A phenylalanine on a helix of the target lay where two helices of the binder converged, surrounded by polar and nonpolar side chains alike. The target was a FAS1 domain-containing protein from Imperialibacter, and the binder was a helical minibinder of 88 residues. All structures and outcomes described here were computed, and none was measured in an assay.

Target sequence: MGNLWQAIEEAKELSIFENAIVVAGLQPLFEEQGPYTVFAPTNEAMLTFFEEFGFTEGLANLSPQDLQIVVLYHVVDDRLFLKNFGEELGYPTLFNGFEAFIARLNSDVSINGVSNVIAGDFEASNGVLHIVDHTFFIKASDGSIGIPGADGGGVGGNNPNRRGP

Starting binder sequence: SIAEEVVKEIEETVEEARRRYKEVEDPKEKFFLLALIQELVQGSRELLRLAKNPELREEFEELLKKVRKKLKAANKFFIFLDFKYFFR

Modelled complex:
Amino acid sequence: MGNLWQAIEEAKELSIFENAIVVAGLQPLFEEQGPYTVFAPTNEAMLTFFEEFGFTEGLANLSPQDLQIVVLYHVVDDRLFLKNFGEELGYPTLFNGFEAFIARLNSDVSINGVSNVIAGDFEASNGVLHIVDHTFFIKASDGSIGIPGADGGGVGGNNPNRRGP
Amino acid sequence: SIAEEVVKEIEETVEEARRRYKEVEDPKEKFFLLALIQELVQGSRELLRLAKNPELREEFEELLKKVRKKLKAANKFFIFLDFKYFFR
Repeated sequence: MGNLWQAIEEAKELSIFENAIVVAGLQPLFEEQGPYTVFAPTNEAMLTFFEEFGFTEGLANLSPQDLQIVVLYHVVDDRLFLKNFGEELGYPTLFNGFEAFIARLNSDVSINGVSNVIAGDFEASNGVLHIVDHTFFIKASDGSIGIPGADGGGVGGNNPNRRGP
Repeated sequence: SIAEEVVKEIEETVEEARRRYKEVEDPKEKFFLLALIQELVQGSRELLRLAKNPELREEFEELLKKVRKKLKAANKFFIFLDFKYFFR
């Protein structure tokens, strides 16, 4: 398997996420930089994401900057195979200041308690590709987490829900 | 029903979050709104599913408590955004 971009491009079930990367202007990231771990949502997961958010025209409802947020949060700044995960830990993502919380129970790897790896350990020259069944974002639990500075800057008093409190 | 009332409140909160998403400029605030919408929509769907089965009443009540906490937290965040952006 070549680089991460080639791995994503070759997987037809990832064509929407592939297009999101292109629109975001992030293709060079997956070609040349790393090593990274990519949690790529399937087309079905992307369609669910569009439905949940009311993006009735799909990717067209999202600016390149919006897509950078989504794509970068799905990339961890390290080379991680499924065996590297264990008890739930926060892993730095490429969306600066935000971690994805990843746990492995038996052979099942989950991210933020909402997304599961359904096929993984696709090794690339500059990282690892895992395919997931949902998009994931930081838990907006009881509103006590999610916005850096919000709990220190005003109406804080919301409890963090990094994994679900 | 209780489920229908809470689902309506979820729908209103999600719609508000979608509107705020178009207005905020900080990528971190955008990210929080995306996360909030995902959790509320999933919670709404699960509440409706659980409400259809009286045998799952305990699970329904537990989820209802969690969703209500999230709705309160969302409204506090909207107040924070109003203060930050001085919207009227």

That phenylalanine was the target's F53. The binder's second helix laid L34, I37 and Q38 against it, and set F31 among the target's I69, Y73, F95, F98, F137 and I138. The first helix contributed R18 and Y21, and the third contributed F77. Each step below was compared with the parent, meaning the best design up to that point.

The first step, F77Y in the binder's third helix, left predicted affinity about where it was. Phenylalanine had rested on the target's I147, and tyrosine did the same. The added hydroxyl appeared to offer nothing, and the parent was retained.

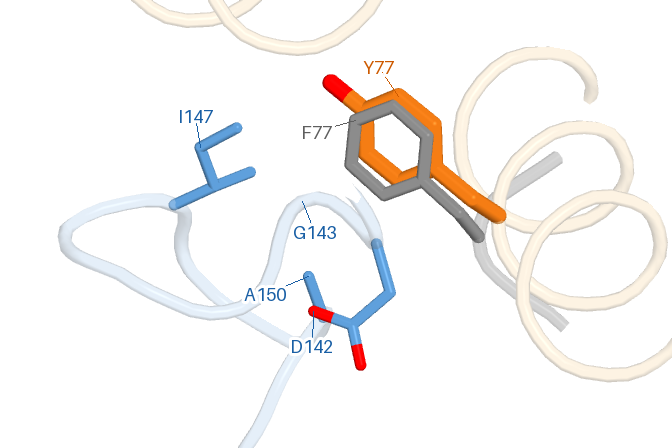
The F77Y edit near target D142, G143, I147 and A150, with the old side chain in gray, the new one in orange and target residues in blue. Here and below, any dashes link polar atoms that lie close in one sampled model; the text follows the consensus of the predictions, so the two can differ.

L34D and K70L, made together, came out far behind in the prediction and were dropped. The binder's L34 had lain against the target's F53 and F137, while K70 in the third helix had only grazed A140, S141 and D142. The variant could not be placed reliably on the target. Burying a carboxylate between aromatic rings was a plausible cause, although the step did not separate the two edits.

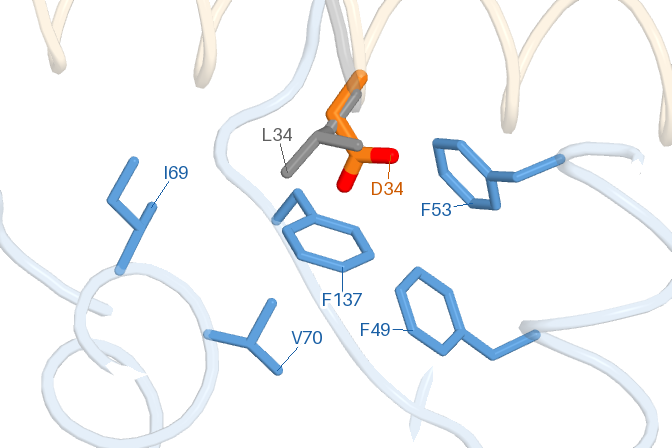
L34D, overlaid on the parent's pose, with target F49, F53, I69, V70 and F137.

With F32L, in the second helix, the design was level with the parent by the score and did not replace it. Leucine still touched the target's I145 and I147 but no longer G146, and the binder shifted its position. A smaller nonpolar side chain seemed adequate here.

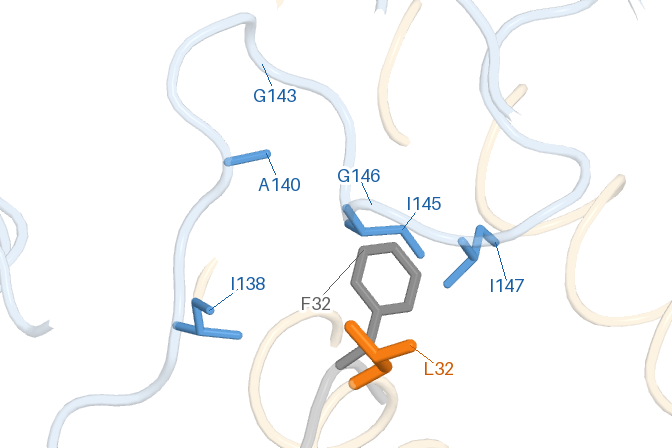
F32L beside target I138, A140, I145, G146 and I147.

Predicted affinity fell sharply with R18G, which was discarded. From the first helix, arginine had leaned on the target's F53 and hydrogen-bonded to the backbone of E52 and F53. With glycine, no dependable binding mode emerged. Glycine has no side chain to cover the ring and also tends to destabilize helices, so either effect could have contributed.

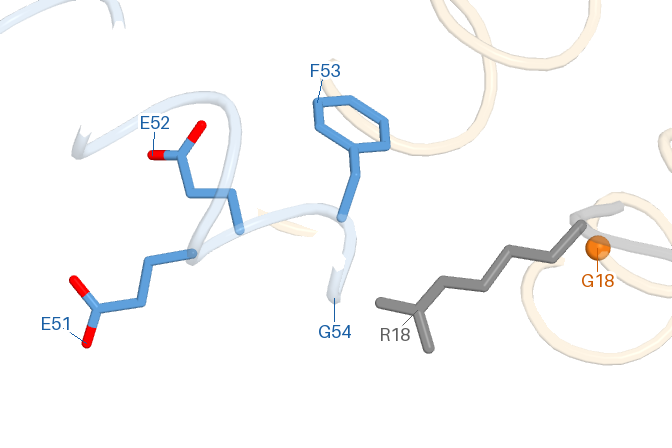
R18G next to target E51, E52, F53 and G54.

The Q38A variant was predicted to bind far worse, and the parent stood. Glutamine had reached from the second helix to the target's F53 and F137 and formed a hydrogen bond with the backbone of T135. Alanine is short and has no polar group to offer, which may explain why the modelled complex became uncertain.

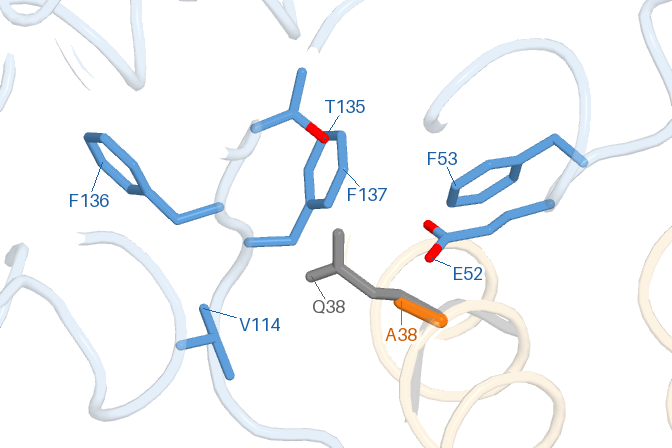
Q38A, superimposed on the parent's pose, with target F53, V114, T135, F136 and F137.

R18K had an essentially neutral predicted effect and was not carried forward. Lysine gave up the hydrogen bonds to the target's backbone but stayed against F53. Set beside the glycine variant, this suggested that a long, helix-compatible side chain mattered more at position 18 than those particular bonds.

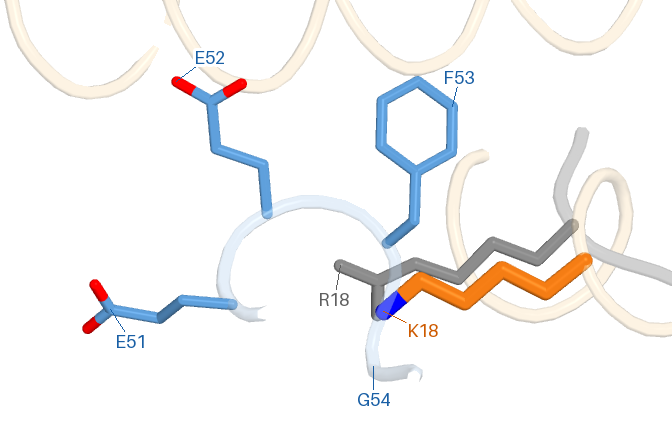
R18K next to target E51, E52, F53 and G54.

The F31R edit was greatly inferior by the score and was set aside. The binder's phenylalanine had occupied the hydrophobic pocket lined by the target's I69, Y73, F95, F98, F137 and I138, whereas the arginine variant found no trustworthy placement. A charged group would probably have had to shed water there with little compensation.

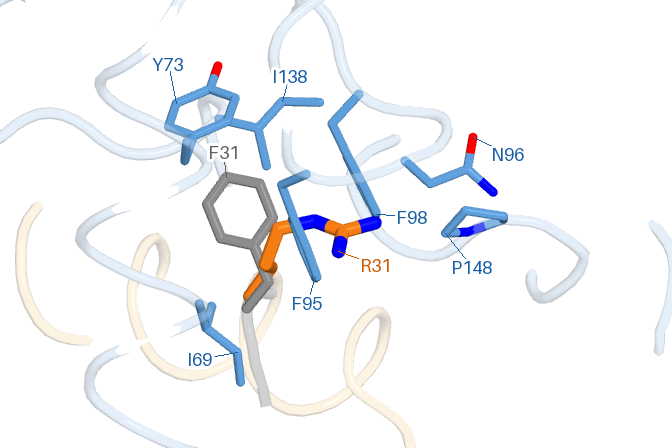
F31R, overlaid on the parent's pose, among target I69, Y73, F95, F98 and I138.

T13V, in the first helix, came out about even in the prediction, so threonine stayed. Neither side chain made lasting contact with the target. Elsewhere the binder's Y21 picked up a contact with the target's L62, to no evident benefit.

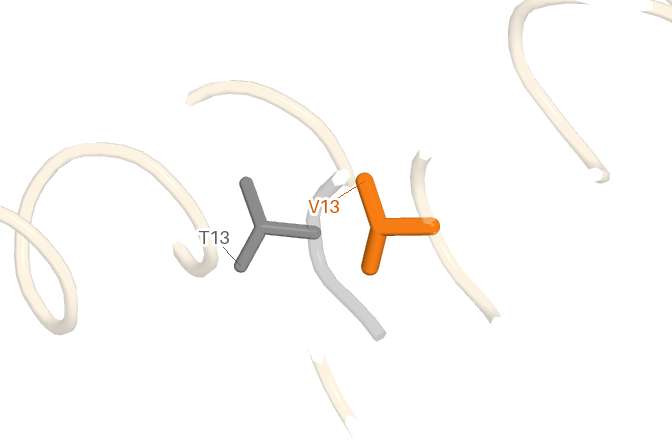
T13V, with no target residue near enough to be drawn.

For F31L, the predicted effect was strongly negative, and the parent was kept. Where phenylalanine had nestled among the target's Y73, F95, F98 and their neighbors, leucine yielded no reliable arrangement of the two chains. Leucine is nonpolar too, so in this parent the size or aromatic surface of the ring appeared to count.

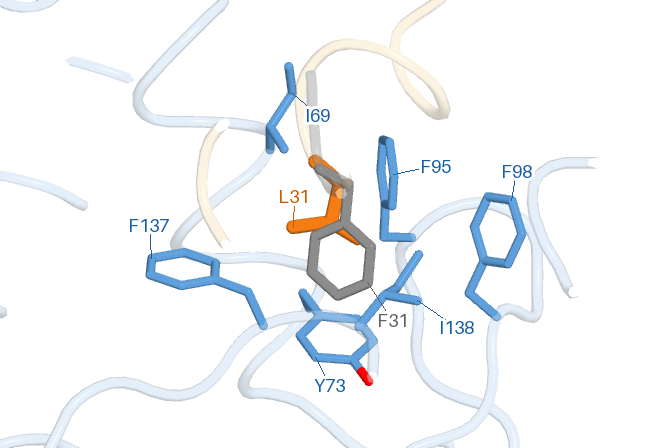
F31L among target I69, Y73, F95, F98, F137 and I138.

Predicted affinity rose sharply with Y21F, and this variant became the parent. In the first helix, tyrosine had touched the target's D66 and hydrogen-bonded to it. Phenylalanine remained against D66 and also engaged F55 and L62, while the binder's K30 added packing against D66. Removing the hydroxyl probably let the ring settle into a nonpolar patch that was worth more than the hydrogen bond.

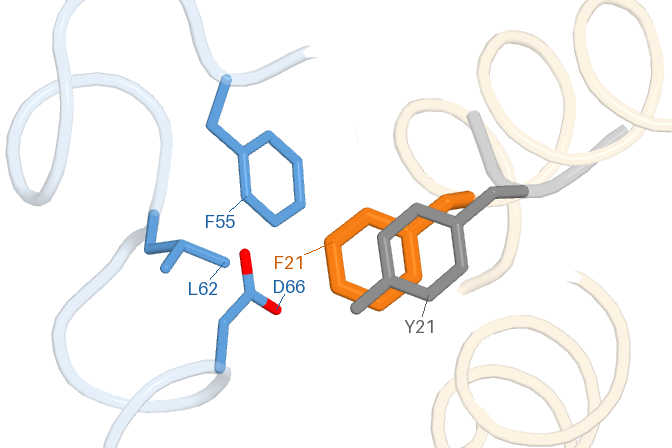
Y21F with target F55, L62 and D66.

L34Y was predicted to bind much worse than the new parent and was not kept. The leucine's contacts with the target's F53 and F137 gave way to a complex too uncertain to interpret. Tyrosine was probably too bulky or too polar for the space, a reading consistent with the earlier variant that carried aspartate there.

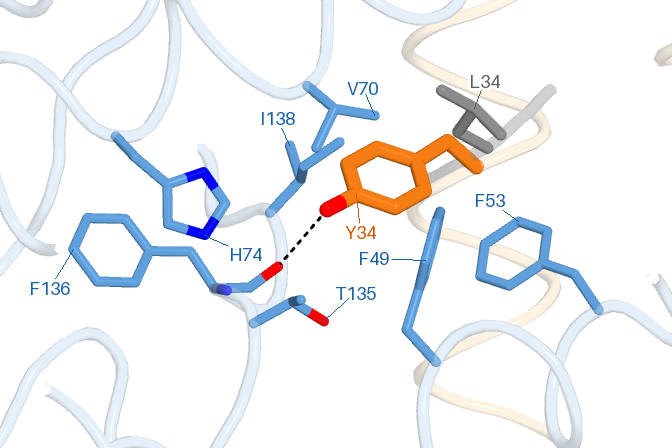
L34Y among target F49, F53, V70, H74, T135, F136 and I138.

F31L, now made in the parent carrying F21, left predicted affinity roughly unchanged and was not adopted. Leucine reached the same pocket residues as phenylalanine, although the binder's Q38 lost its hydrogen bond to the backbone of target F137, and its R45 no longer lay against target E52. The contrast with the earlier F31L step suggested that F21 steadied the interface enough to tolerate a smaller side chain in the pocket. The cost of an edit thus depended on the rest of the binder.

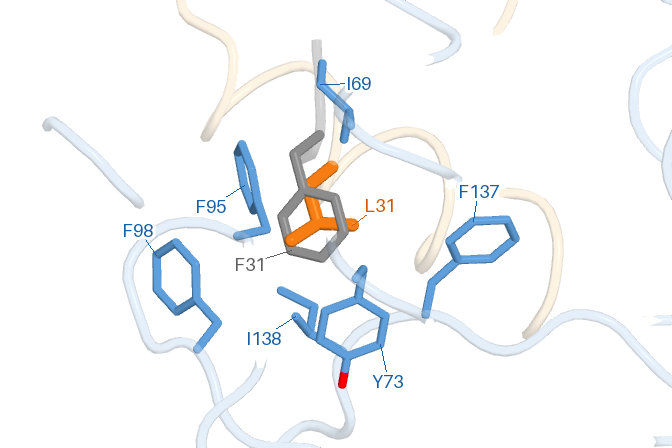
F31L in the F21 parent, with target I69, Y73, F95, F98, F137 and I138.

The paired edits F31S and L36S came out far behind in the prediction, and neither was retained. Serine at position 31 touched the target's F95 and I138 and hydrogen-bonded to the I138 backbone, but lost the rest of the pocket. Position 36 had no persistent contact before or after. The binder shifted, and its F21 came away from target F55. An underfilled pocket was a likely cause, though a contribution from L36S could not be excluded.

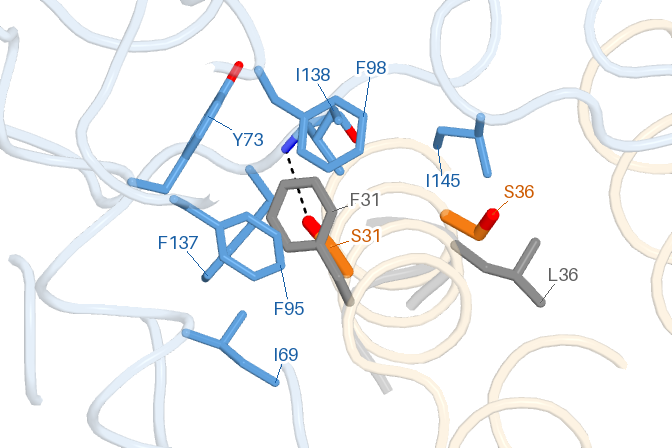
F31S and L36S with target I69, Y73, F95, F98, F137, I138 and I145.

Q38Y was inferior by the score, so glutamine remained. In this parent it had hydrogen-bonded to the target's H134 and to the backbone of T135 and F137. Tyrosine lay against F53, V114 and H134 but made none of those bonds, and a new one between binder Q42 and target E52 did not offset the change. Together with Q38A, this pointed to a need for an amide able to reach the target's backbone.

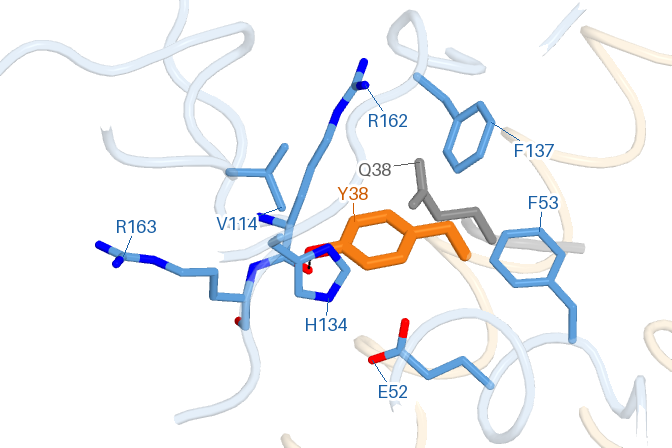
Q38Y near target E52, F53, V114, H134 and F137.

K70M and F83E, both in the third helix, together had a positive predicted effect and were carried forward. Neither position held a stable contact with the target before or after, although the binder's F80 newly met target G149. The contacts did not clearly explain the gain, and neither edit could be credited alone.

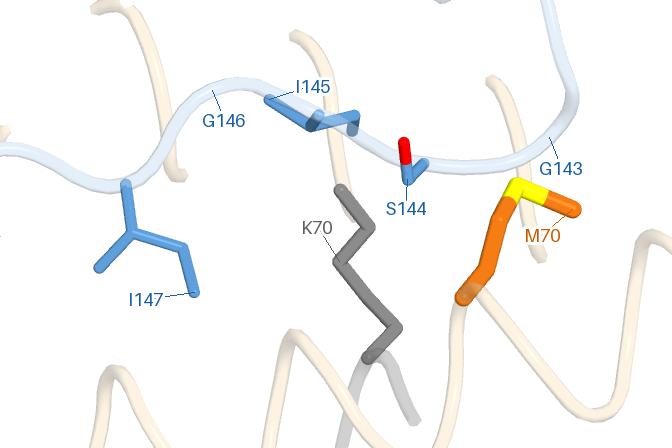
K70M with target G143, S144, I145, G146 and I147.

With L36F, the design came out ahead in the prediction and became the parent. Leucine had made no lasting contact, whereas phenylalanine extended from the second helix to the target's A140 and I147. The binder's F32 also gained contact with I147 and its A35 with A140, while F80 left G149. The larger ring seemed to fill a gap between the helix and this target loop.

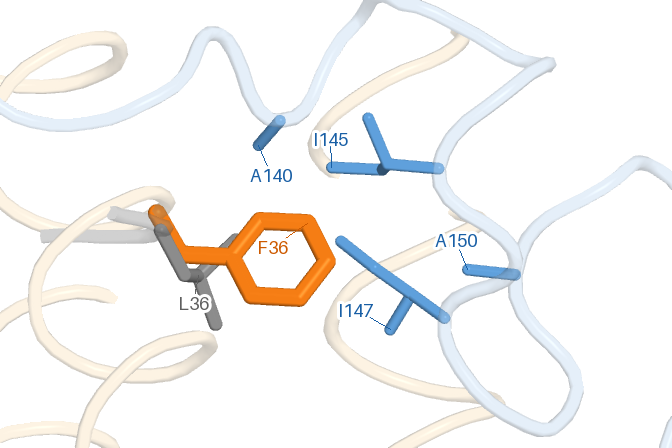
L36F beside target A140, I145, I147 and A150.

Predicted affinity fell with K30R, and lysine was kept in the second helix. Arginine preserved the salt bridge to the target's D66 but lost the contact with I69. Among other rearrangements, binder P27 also left I69 and binder F21 left D66. Since the charge was unchanged, the slimmer lysine probably fitted this spot better.

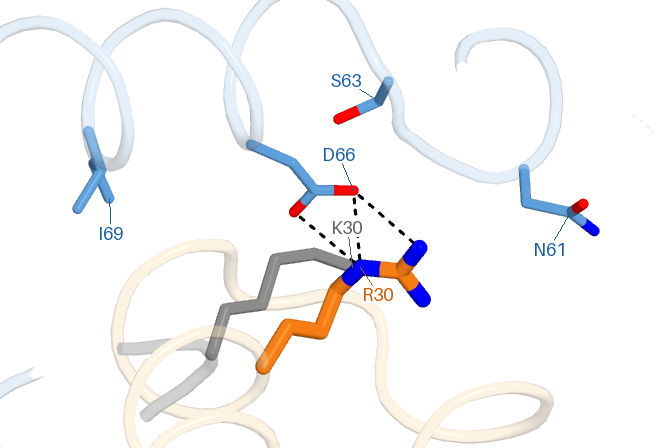
K30R near target N61, S63, D66 and I69.

The best design of the series carried Y21F, L36F, K70M and F83E, and it was predicted to bind far better than the starting binder.

Final binder sequence: SIAEEVVKEIEETVEEARRRFKEVEDPKEKFFLLAFIQELVQGSRELLRLAKNPELREEFEELLKKVRKMLKAANKFFIFLDEKYFFR

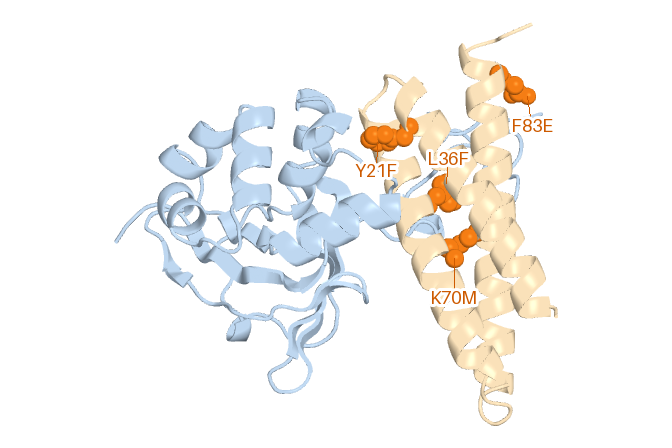
The whole final complex, with the target in pale blue, the binder in pale orange and the side chains that differ from the start as orange spheres.

The predictions favored a binder with a closely fitted nonpolar face. It had leucine at position 34 against the target's F53 and F137, phenylalanine at 21 against F55 and L62, and phenylalanine at 36 against A140 and I147. Position 31 called for a sizable hydrophobic side chain in the pocket around target Y73, F95 and F98. Phenylalanine was the safer choice, with leucine tolerated only once F21 was present.

Among the binder's polar residues, the predictions favored glutamine at 38 for bonding to the target's backbone, lysine at 30 for pairing with D66 while covering I69, and arginine or lysine at 18 over F53. Positions 32 and 77 accepted conservative edits, and M70 with E83 was favorable as a pair. The changes to avoid were charge or added polarity at 31 and 34, a ring hydroxyl at 21, glycine at 18, arginine at 30, and trading the amide at 38 for either a methyl group or an aromatic ring.